Designing a small binder for a YbjN domain protein

The site on this YbjN domain-containing protein from Lactobacillales poses a mixed chemical problem. A binder has to satisfy the backbone hydrogen bonds of an exposed strand, cover the nonpolar side chains nearby, and accommodate the glutamines and charged residues around them.

The target sequence is MPAIQEILSQLFKEMKVPVEYRPLDDGQHLFALAYQLGEDKVVPCHIIARDFNEGEATTDFQINYRQLCQVEDYQQTAKALEVINDLNRERSGYYNLILSGDGEIYTRCLSRTGEDVRVLYELMTLGASVARDLYPRLEQAINNKTVKVAERSE

The starting binder, 66 residues long, is MTKEEKRRARRKAFQEAAKRLKKKAKKQGVDLSEYAFVPNDGLEDVDPDEVLEKFLESEKAYRKRR

Structure prediction before any mutation:
């Protein structure tokens, strides 16, 4: 069975997605990119997959879209969590919005894959769409900022 | 120009802007080499230098908090 790193590298090459690869501890592999969500927003995207365990046909992966919104005033933390809960109920799909301890709001999808990683690519592209929908809503509700969202070109 | 030619040109412009951003960031002590920068194919009218500058501002703030 080829290593998950080789499988994912081939996927990204075939789909013409530029990434930077870096090995992590404990048989984990990081592919990193910064993805343009909108006219004024680029965010990090991290794809992390673990080597297959001996004799197992599937392994863990996660996809993160980082830095969607920063809670700038810690007194807004309760409001931020309420907004996140509402958006997770209705709009985040396969992703969860998460508030970290430093005020960063990001999305994460945790799942599993076999050797056929096309579903991972689909989740990655869906995640970009979800992040694009969510970040203006987060800025408006939490920081009272109106974000200009680019319309799709024809 | 065909749709594919427009996409290729947009990706090239974005990559060139990313190279400029990485050089600027390095002069400011920020290493962005860990990222490959990917445009949104649907945003043809966006100035890539402007949007990437906002990313650098965000990244600087993020690293300062850490």
């Amino acid at each position: 069975m080829p290593a998950i790193q080789e499988i994912l590298s081939q996927l990204f090459k075939e789909m013409k997605v530029p990434v930077e690869y870096r090995p992590l501890d404990d048989g984990q592999h990081l592919f990193a990119l910064a993805y343009q969500l909108g006219e004024d927003k680029v965010v990090p995207c991290h794809i992390i997959a673990r080597d297959f365990n001996e004799g197992e046909a599937t392994t863990d992966f996660q996809i993160n879209y980082r830095q969607l919104c920063q809670v700038e005033d810690y007194q807004q933390t309760a409001k931020a969590l309420e907004v996140i809960n509402d958006l997770n109920r209705e709009r985040s799909g396969y992703y969860n919005l998460i508030l970290s301890g430093d005020g960063e709001i990001y999305t994460r999808c945790l799942s599993r894959t076999g050797e056929d990683v096309r579903v991972l690519y689909e989740l990655m592209t869906l995640g970009a769409s979800v992040a694009r929908d969510l970040y203006p809503r987060l800025e408006q509700a939490i920081n009272n900022k109106t974000v200009k969202v680019a319309e799709r070109s024809e | 120009m065909t749709k594919e030619e427009k996409r290729r040109a947009r990706r090239k412009a974005f990559q060139e802007a990313a190279k400029r951003l990485k050089k600027k960031a390095k002069k400011q002590g920020v290493d962005l080499s860990e990222y490959a920068f990917v445009p949104n194919d649907g945003l043809e009218d966006v100035d890539p230098d402007e949007v990437l500058e906002k990313f650098l501002e965000s990244e600087k703030a993020y690293r300062k908090r850490r």

The binder pairs a short strand with the target's strand at Ala34 and Gln36, while its two helices and its loops make further contacts. All structures and outcomes here are computed by a structure prediction model and may not reflect real binding. Each trial is built on the best design so far and compared with it.

Trial 1 is Ser58Tyr + Arg65Lys, both in the binder's second helix. Ser58 hydrogen bonds to target Gln67, and Arg65 lies against target Gln70 and hydrogen bonds to it. The pair is inferior by the score. Tyr58 rests on Gln67 without the hydrogen bond, Lys65 finds no lasting partner, and binder Arg66 loses its salt bridge to target Glu104. The lost polar contacts are a plausible cause, though neither change can be blamed alone.

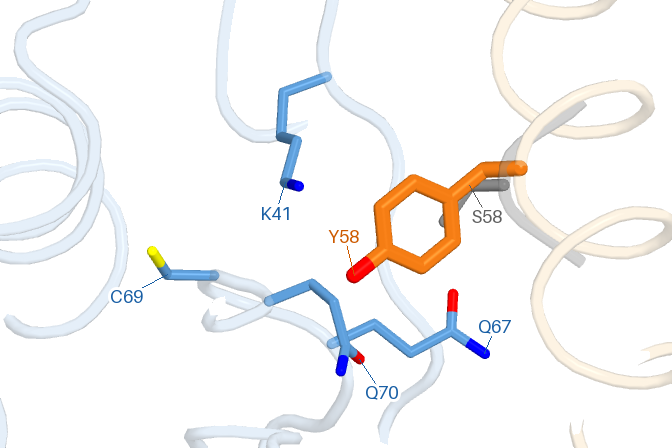
Ser58Tyr near target Lys41, Gln67, Cys69 and Gln70, with the old side chain gray, the new one orange and target residues blue. Here and below, any dashes link polar atoms that lie close in one sampled model; the text follows the consensus of the predictions, so the two can differ.

Trial 2 combines Asn40Ser + Glu59Thr + Arg65Gly. Asn40, in the loop after the binder's strand, touches target Gln36 and hydrogen bonds to it through its own backbone. Glu59 and Arg65 hydrogen bond to target Gln67 and Gln70, respectively. This variant comes out far behind in the prediction, and the model cannot place it reliably. All the new residues are shorter, so they may fail to reach the glutamines, and glycine could also loosen the helix.

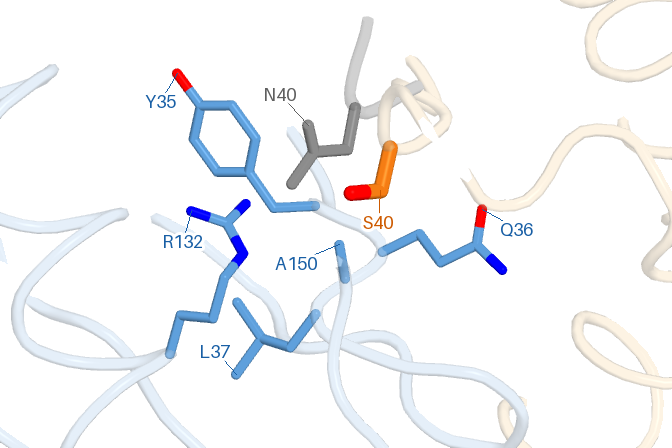
Asn40Ser with target Tyr35, Gln36, Leu37, Arg132 and Ala150.

Trial 3 makes Phe55Glu + Glu59Lys in the second helix. Phe55 covers target Ala34, Val42 and Pro44, while Glu59 bonds to target Gln67. Together the changes are expected to hurt. The binder shifts, Glu55 holds on to nothing, and Lys59 hydrogen bonds to the backbone of target Arg89. The first helix gains contacts with target Gln36 and Asp40, but binder Phe14, Phe37 and Leu43 lose their hold on the target's strand. A carboxylate is a poor cover for a nonpolar patch, which may explain the move.

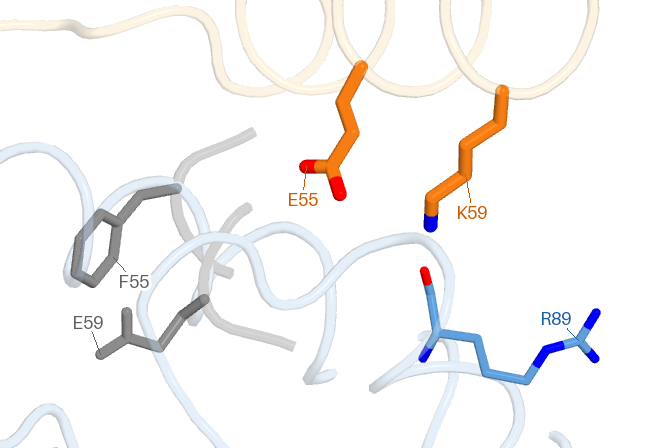
Phe55Glu + Glu59Lys with target Arg89, the old binder laid onto the new pose.

Trial 4 is Arg8Glu + Glu34Gly. Arg8, in the first helix, has no regular contact with the target, and Glu34, in the loop before the binder's strand, forms a salt bridge with target Arg22. The prediction is about level, and the changes are not kept. Glu8 stays free, while Gly34 only grazes target Glu20 and Ala32. Binder Tyr35 and Asn40 gain hydrogen bonds, and Val51 slips off target Glu39 and Lys41. The salt bridge seems dispensable here, or else the gains offset its loss.

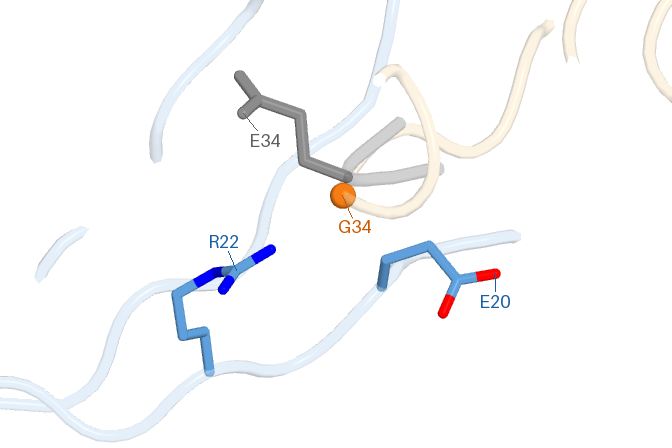
Glu34Gly with target Glu20 and Arg22.

Trial 5 tests Ser33Thr at a loop position that just brushes target Glu20. By the score it is essentially a tie, so serine stays. Thr33 brushes Glu20 in the same way, and binder Val51 loses touch with target Val42. The extra methyl group probably has little to act on at this margin of the site.

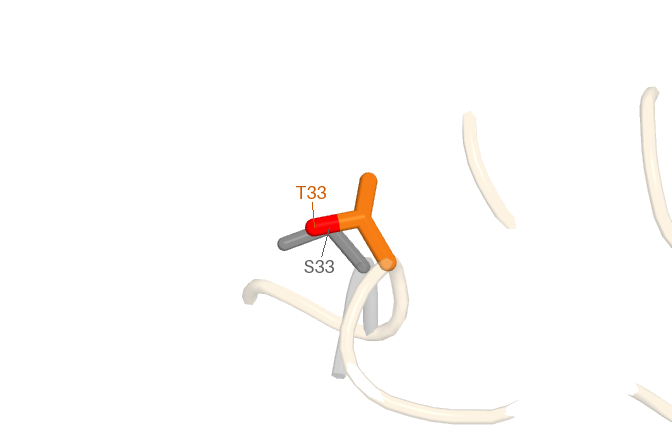
Ser33Thr, with no target residue close enough to be drawn.

In trial 6 the change is Val46Met, where the valine, in the loop before the second helix, leans on target Glu39. Methionine comes out behind in the prediction. It still touches Glu39, and binder Tyr35 loses contact with target Ala32. The contacts do not really explain the result, though a longer, more flexible side chain may steady the loop less well.

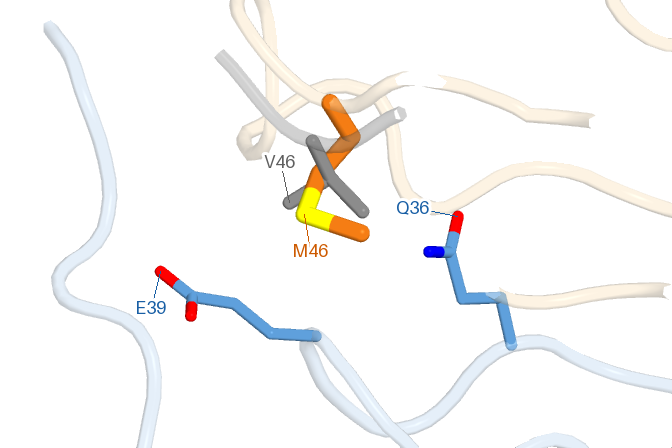
Val46Met with target Gln36 and Glu39.

Trial 7 is Phe55Ile, replacing the ring that lies over target Ala34, Val42 and Pro44. It is expected to hurt badly, and no dependable binding arrangement emerges. Isoleucine is nonpolar too, so hydrophobicity alone appears insufficient. Taken with the glutamate variant, this suggests that the patch needs the reach and flat face of a ring. A side chain branched at its first carbon may also fit the helix less well.

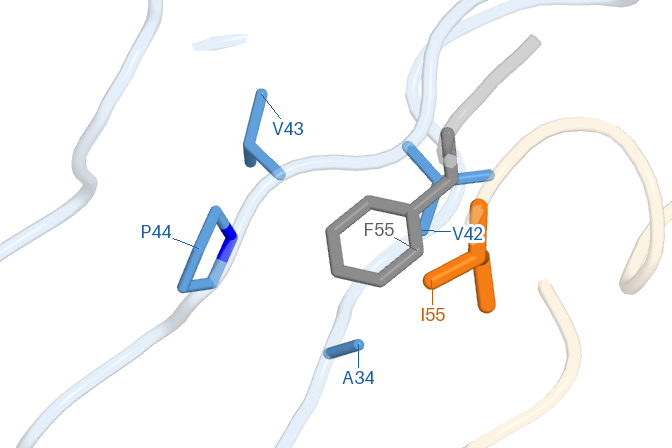
Phe55Ile with target Ala34, Val42, Val43 and Pro44.

Trial 8, Ala36Leu, falls in the binder's strand. Ala36 sits against target Pro18 and Val19 and makes a backbone hydrogen bond with target Ala34. The leucine design is inferior by the score. It keeps those contacts and extends to target Glu20. Elsewhere, binder Lys54 gains a salt bridge with target Asp40 and Val51 leaves target Val42. The added bulk may keep the paired strands from seating comfortably.

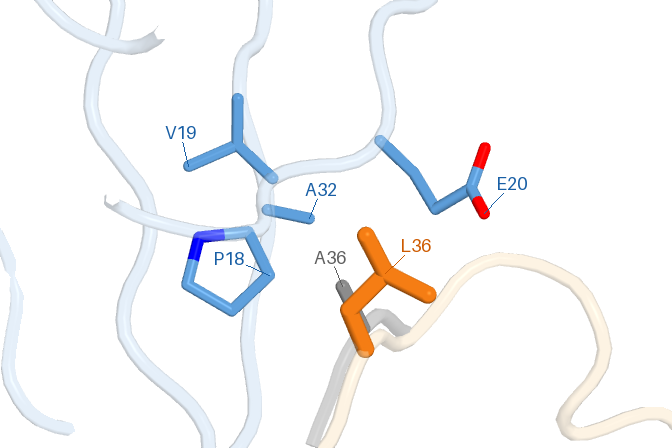
Ala36Leu with target Pro18, Val19, Glu20 and Ala32.

Trial 9 makes Arg65Leu, at the arginine that rests on target Gln70 and hydrogen bonds to it. The variant falls far behind in the prediction, with no trustworthy placement on the target. Leucine is a good helix former but cannot hydrogen bond through its side chain, so the likely loss is arginine's long reach and polar tip. That reading also fits the variants containing lysine or glycine here.

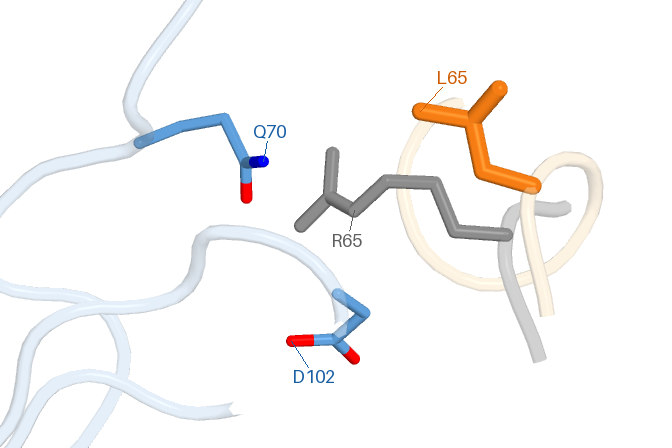
Arg65Leu with target Gln70 and Asp102.

Trial 10 pairs Asn40Asp + Lys54Gln. Binder Asn40 contacts target Gln36, and Lys54, in the second helix, lies against target Asp40. The pair is superior by the score and becomes the best design so far. The binder's new Asp40 keeps the Gln36 contacts and adds salt bridges to target Arg132 and Arg152. Gln54 touches target Asp40 and Lys41 and hydrogen bonds to the backbone of target Val42. Binder Arg7 also pairs with target Glu154, although Leu43 and Val51 give up some contact. The gain could come from the new charge pairs, from a neutral amide beside target Lys41, or from both.

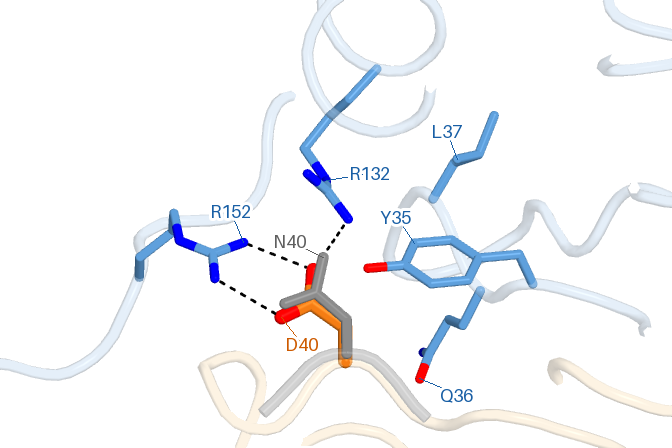
Asn40Asp with target Tyr35, Gln36, Leu37, Arg132 and Arg152.

Trial 11 applies Glu34Arg + Gln54Ala + Glu59Leu. Glu34 now only skims target Glu20, Arg22 and Ala32, Gln54 makes the contacts just described, and Glu59 bonds to target Gln67. The result is much inferior by the score, and the binder's position becomes uncertain. Alanine and leucine cannot make the side-chain hydrogen bonds they replace, and Arg34 may be repelled by target Arg22, but these possibilities cannot be separated.

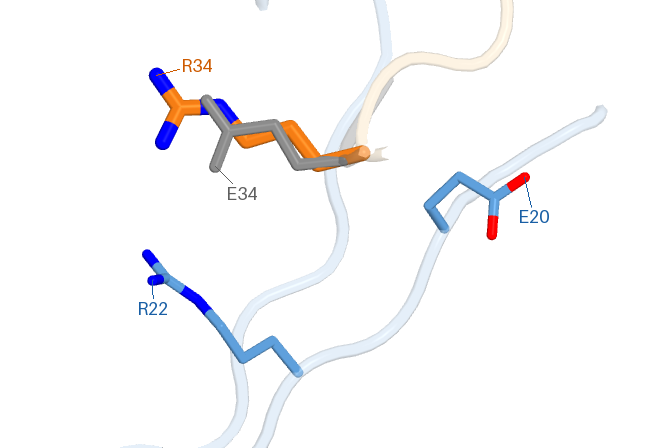
Glu34Arg with target Glu20 and Arg22.

Trial 12 is Arg10Tyr, at a position in the first helix with no consistent target contact. The change is expected to help, and it is carried forward. Tyr10 lies against target Gln36 and hydrogen bonds to it. Binder Leu43 returns to that same glutamine and binder Asp40 gains a hydrogen bond to target Tyr35, while the bonds from Arg7 and Gly42 to the target's tail disappear. The likely benefit is that a rigid ring with a hydroxyl both covers Gln36 and offers it a polar partner.

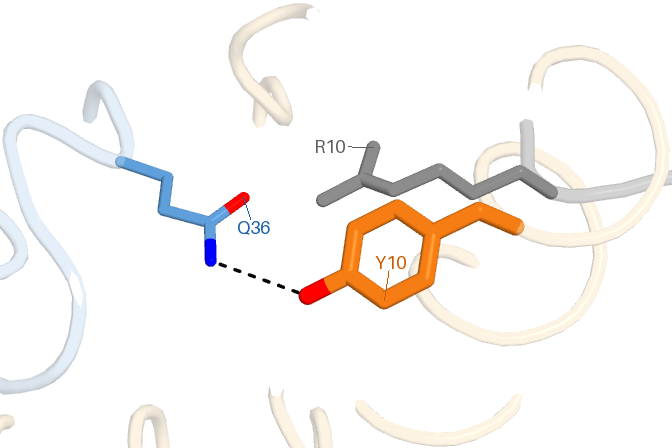
Arg10Tyr with target Gln36.

Trial 13 brings Phe37Met + Val38Leu + Gln54His. In the binder's strand, Phe37 rests on target Ala34, and Val38 fits against target Pro18, Leu33 and Tyr35 while its backbone pairs with Ala34 and Gln36. Gln54 touches target Asp40. The combination is expected to hurt severely, and the model settles on no convincing complex. Valine favors strands more than leucine does, and methionine lacks the ring, so the strand pairing may suffer, though the histidine could contribute too.

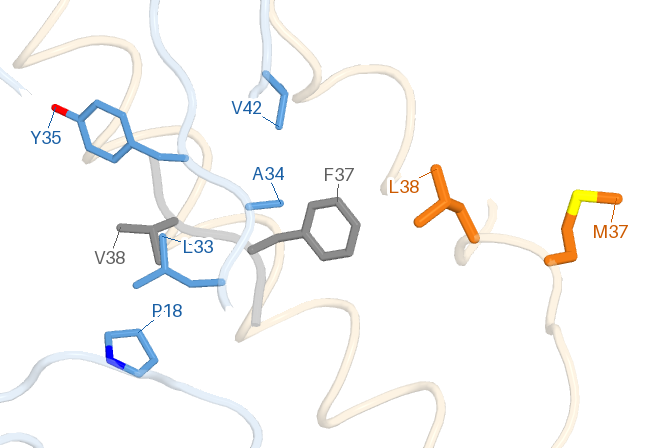
Val38Leu and Phe37Met with target Pro18, Leu33, Ala34, Tyr35 and Val42, the variant laid onto the earlier design's pose.

Trial 14 is Lys3Glu + Asp40Asn + Arg66Gln. Lys3, in the first helix, does not engage the target. Binder Asp40 contacts target Tyr35 and Gln36 and forms salt bridges with Arg132 and Arg152. The binder's terminal Arg66 pairs with target Asp102 and Glu104 but also sits close to the target's own Arg66. This design comes out ahead in the prediction, and all three changes are kept. Glu3 remains free, Asn40 gives up the salt bridges and Tyr35 but adds a hydrogen bond to the Gln36 backbone, and Gln66 hydrogen bonds to Asp102. Binder Val51 regains target Val42. Relief of the repulsion between arginines may contribute, though no change is isolated. The salt bridges at position 40 are evidently not essential in this design.

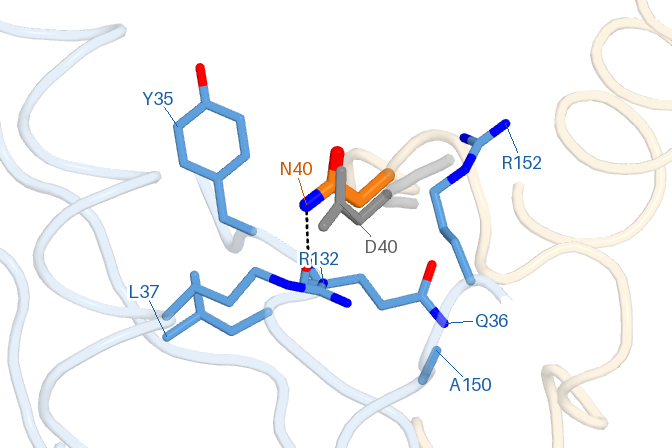
Asp40Asn with target Tyr35, Gln36, Leu37, Arg132, Ala150 and Arg152.

Trial 15, Ala36Arg, changes the strand alanine that sits against target Pro18 and Val19. Arginine proves far inferior by the score. It keeps the backbone pairing and even forms a salt bridge with target Glu20, but binder Phe55 loses target Ala34 as Phe37 picks up target Val42. As with leucine, a larger side chain seems to disturb the neighboring fit by more than its new contact is worth.

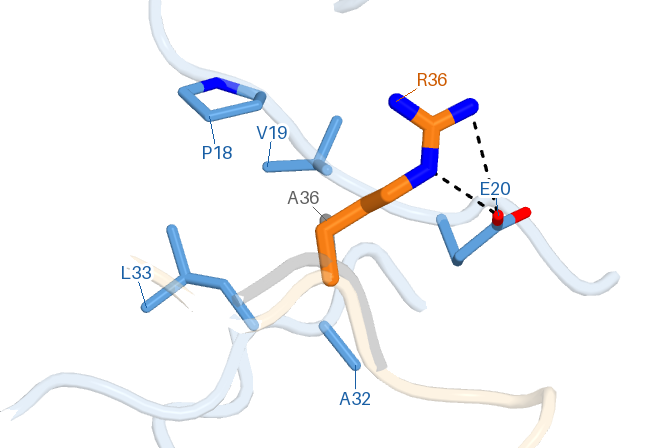
Ala36Arg with target Pro18, Val19, Glu20, Ala32 and Leu33.

Trial 16 combines Phe14Thr + Leu43Gln + Val51Lys. Phe14, in the first helix, touches target Gln36, and Leu43, in the loop, touches target Gln36, Gly38 and Ala150. Val51, in the second helix, meets target Asp40, Lys41 and Val42. The variant lands far behind in the prediction and cannot be positioned with confidence. Making these nonpolar residues polar together probably strips the cover from the target's strands and may weaken the binder's own fold.

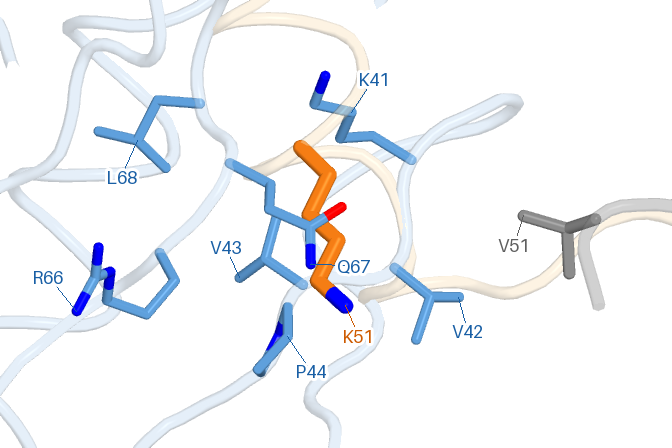
Val51Lys with target Lys41, Val42, Val43, Pro44, Arg66, Gln67 and Leu68, the variant laid onto the earlier design's pose.

The best design overall is the one from trial 14, which is far superior to the start by the score and has a confidently predicted interface. It carries Lys3Glu + Arg10Tyr + Lys54Gln + Arg66Gln, with position 40 back at asparagine.

Its sequence is MTEEEKRRAYRKAFQEAAKRLKKKAKKQGVDLSEYAFVPNDGLEDVDPDEVLEQFLESEKAYRKRQ

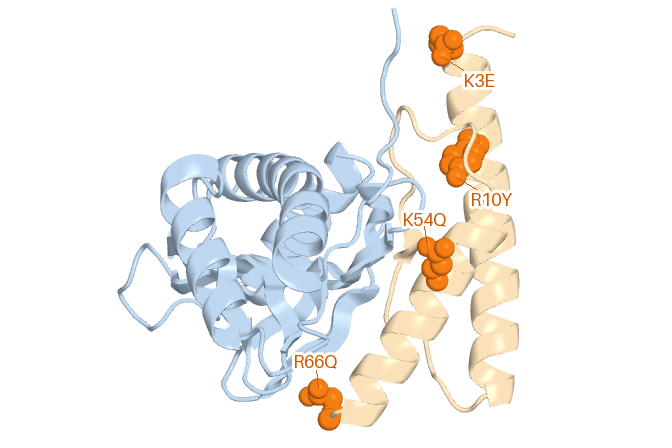
The final complex, with the target pale blue, the binder pale orange and side chains that differ from the start as orange spheres.

For this target, the predictions favor a binder strand paired with target Ala34 and Gln36, with a small alanine at binder position 36 and nonpolar Tyr35, Phe37 and Val38 around it. They favor the ring of binder Phe55 over target Ala34, Val42 and Pro44, with compact valines at binder positions 46 and 51. Target Gln36 is best surrounded by binder Tyr10, Phe14, Asn40 and Leu43, of which only the tyrosine is tested by itself.

Along the binder's second helix the predictions favor polar partners: Ser58 and Glu59 for target Gln67, and Arg65 for target Gln70 and, in the final model, Asp102. Neutral glutamines at binder positions 54 and 66 belong to favored combinations, while positions 8 and 33 look tolerant. The predictions argue against bulk at binder position 36, losing the ring at 55, replacing the arginine at 65, and adding a salt bridge at the expense of the close fit along the strands.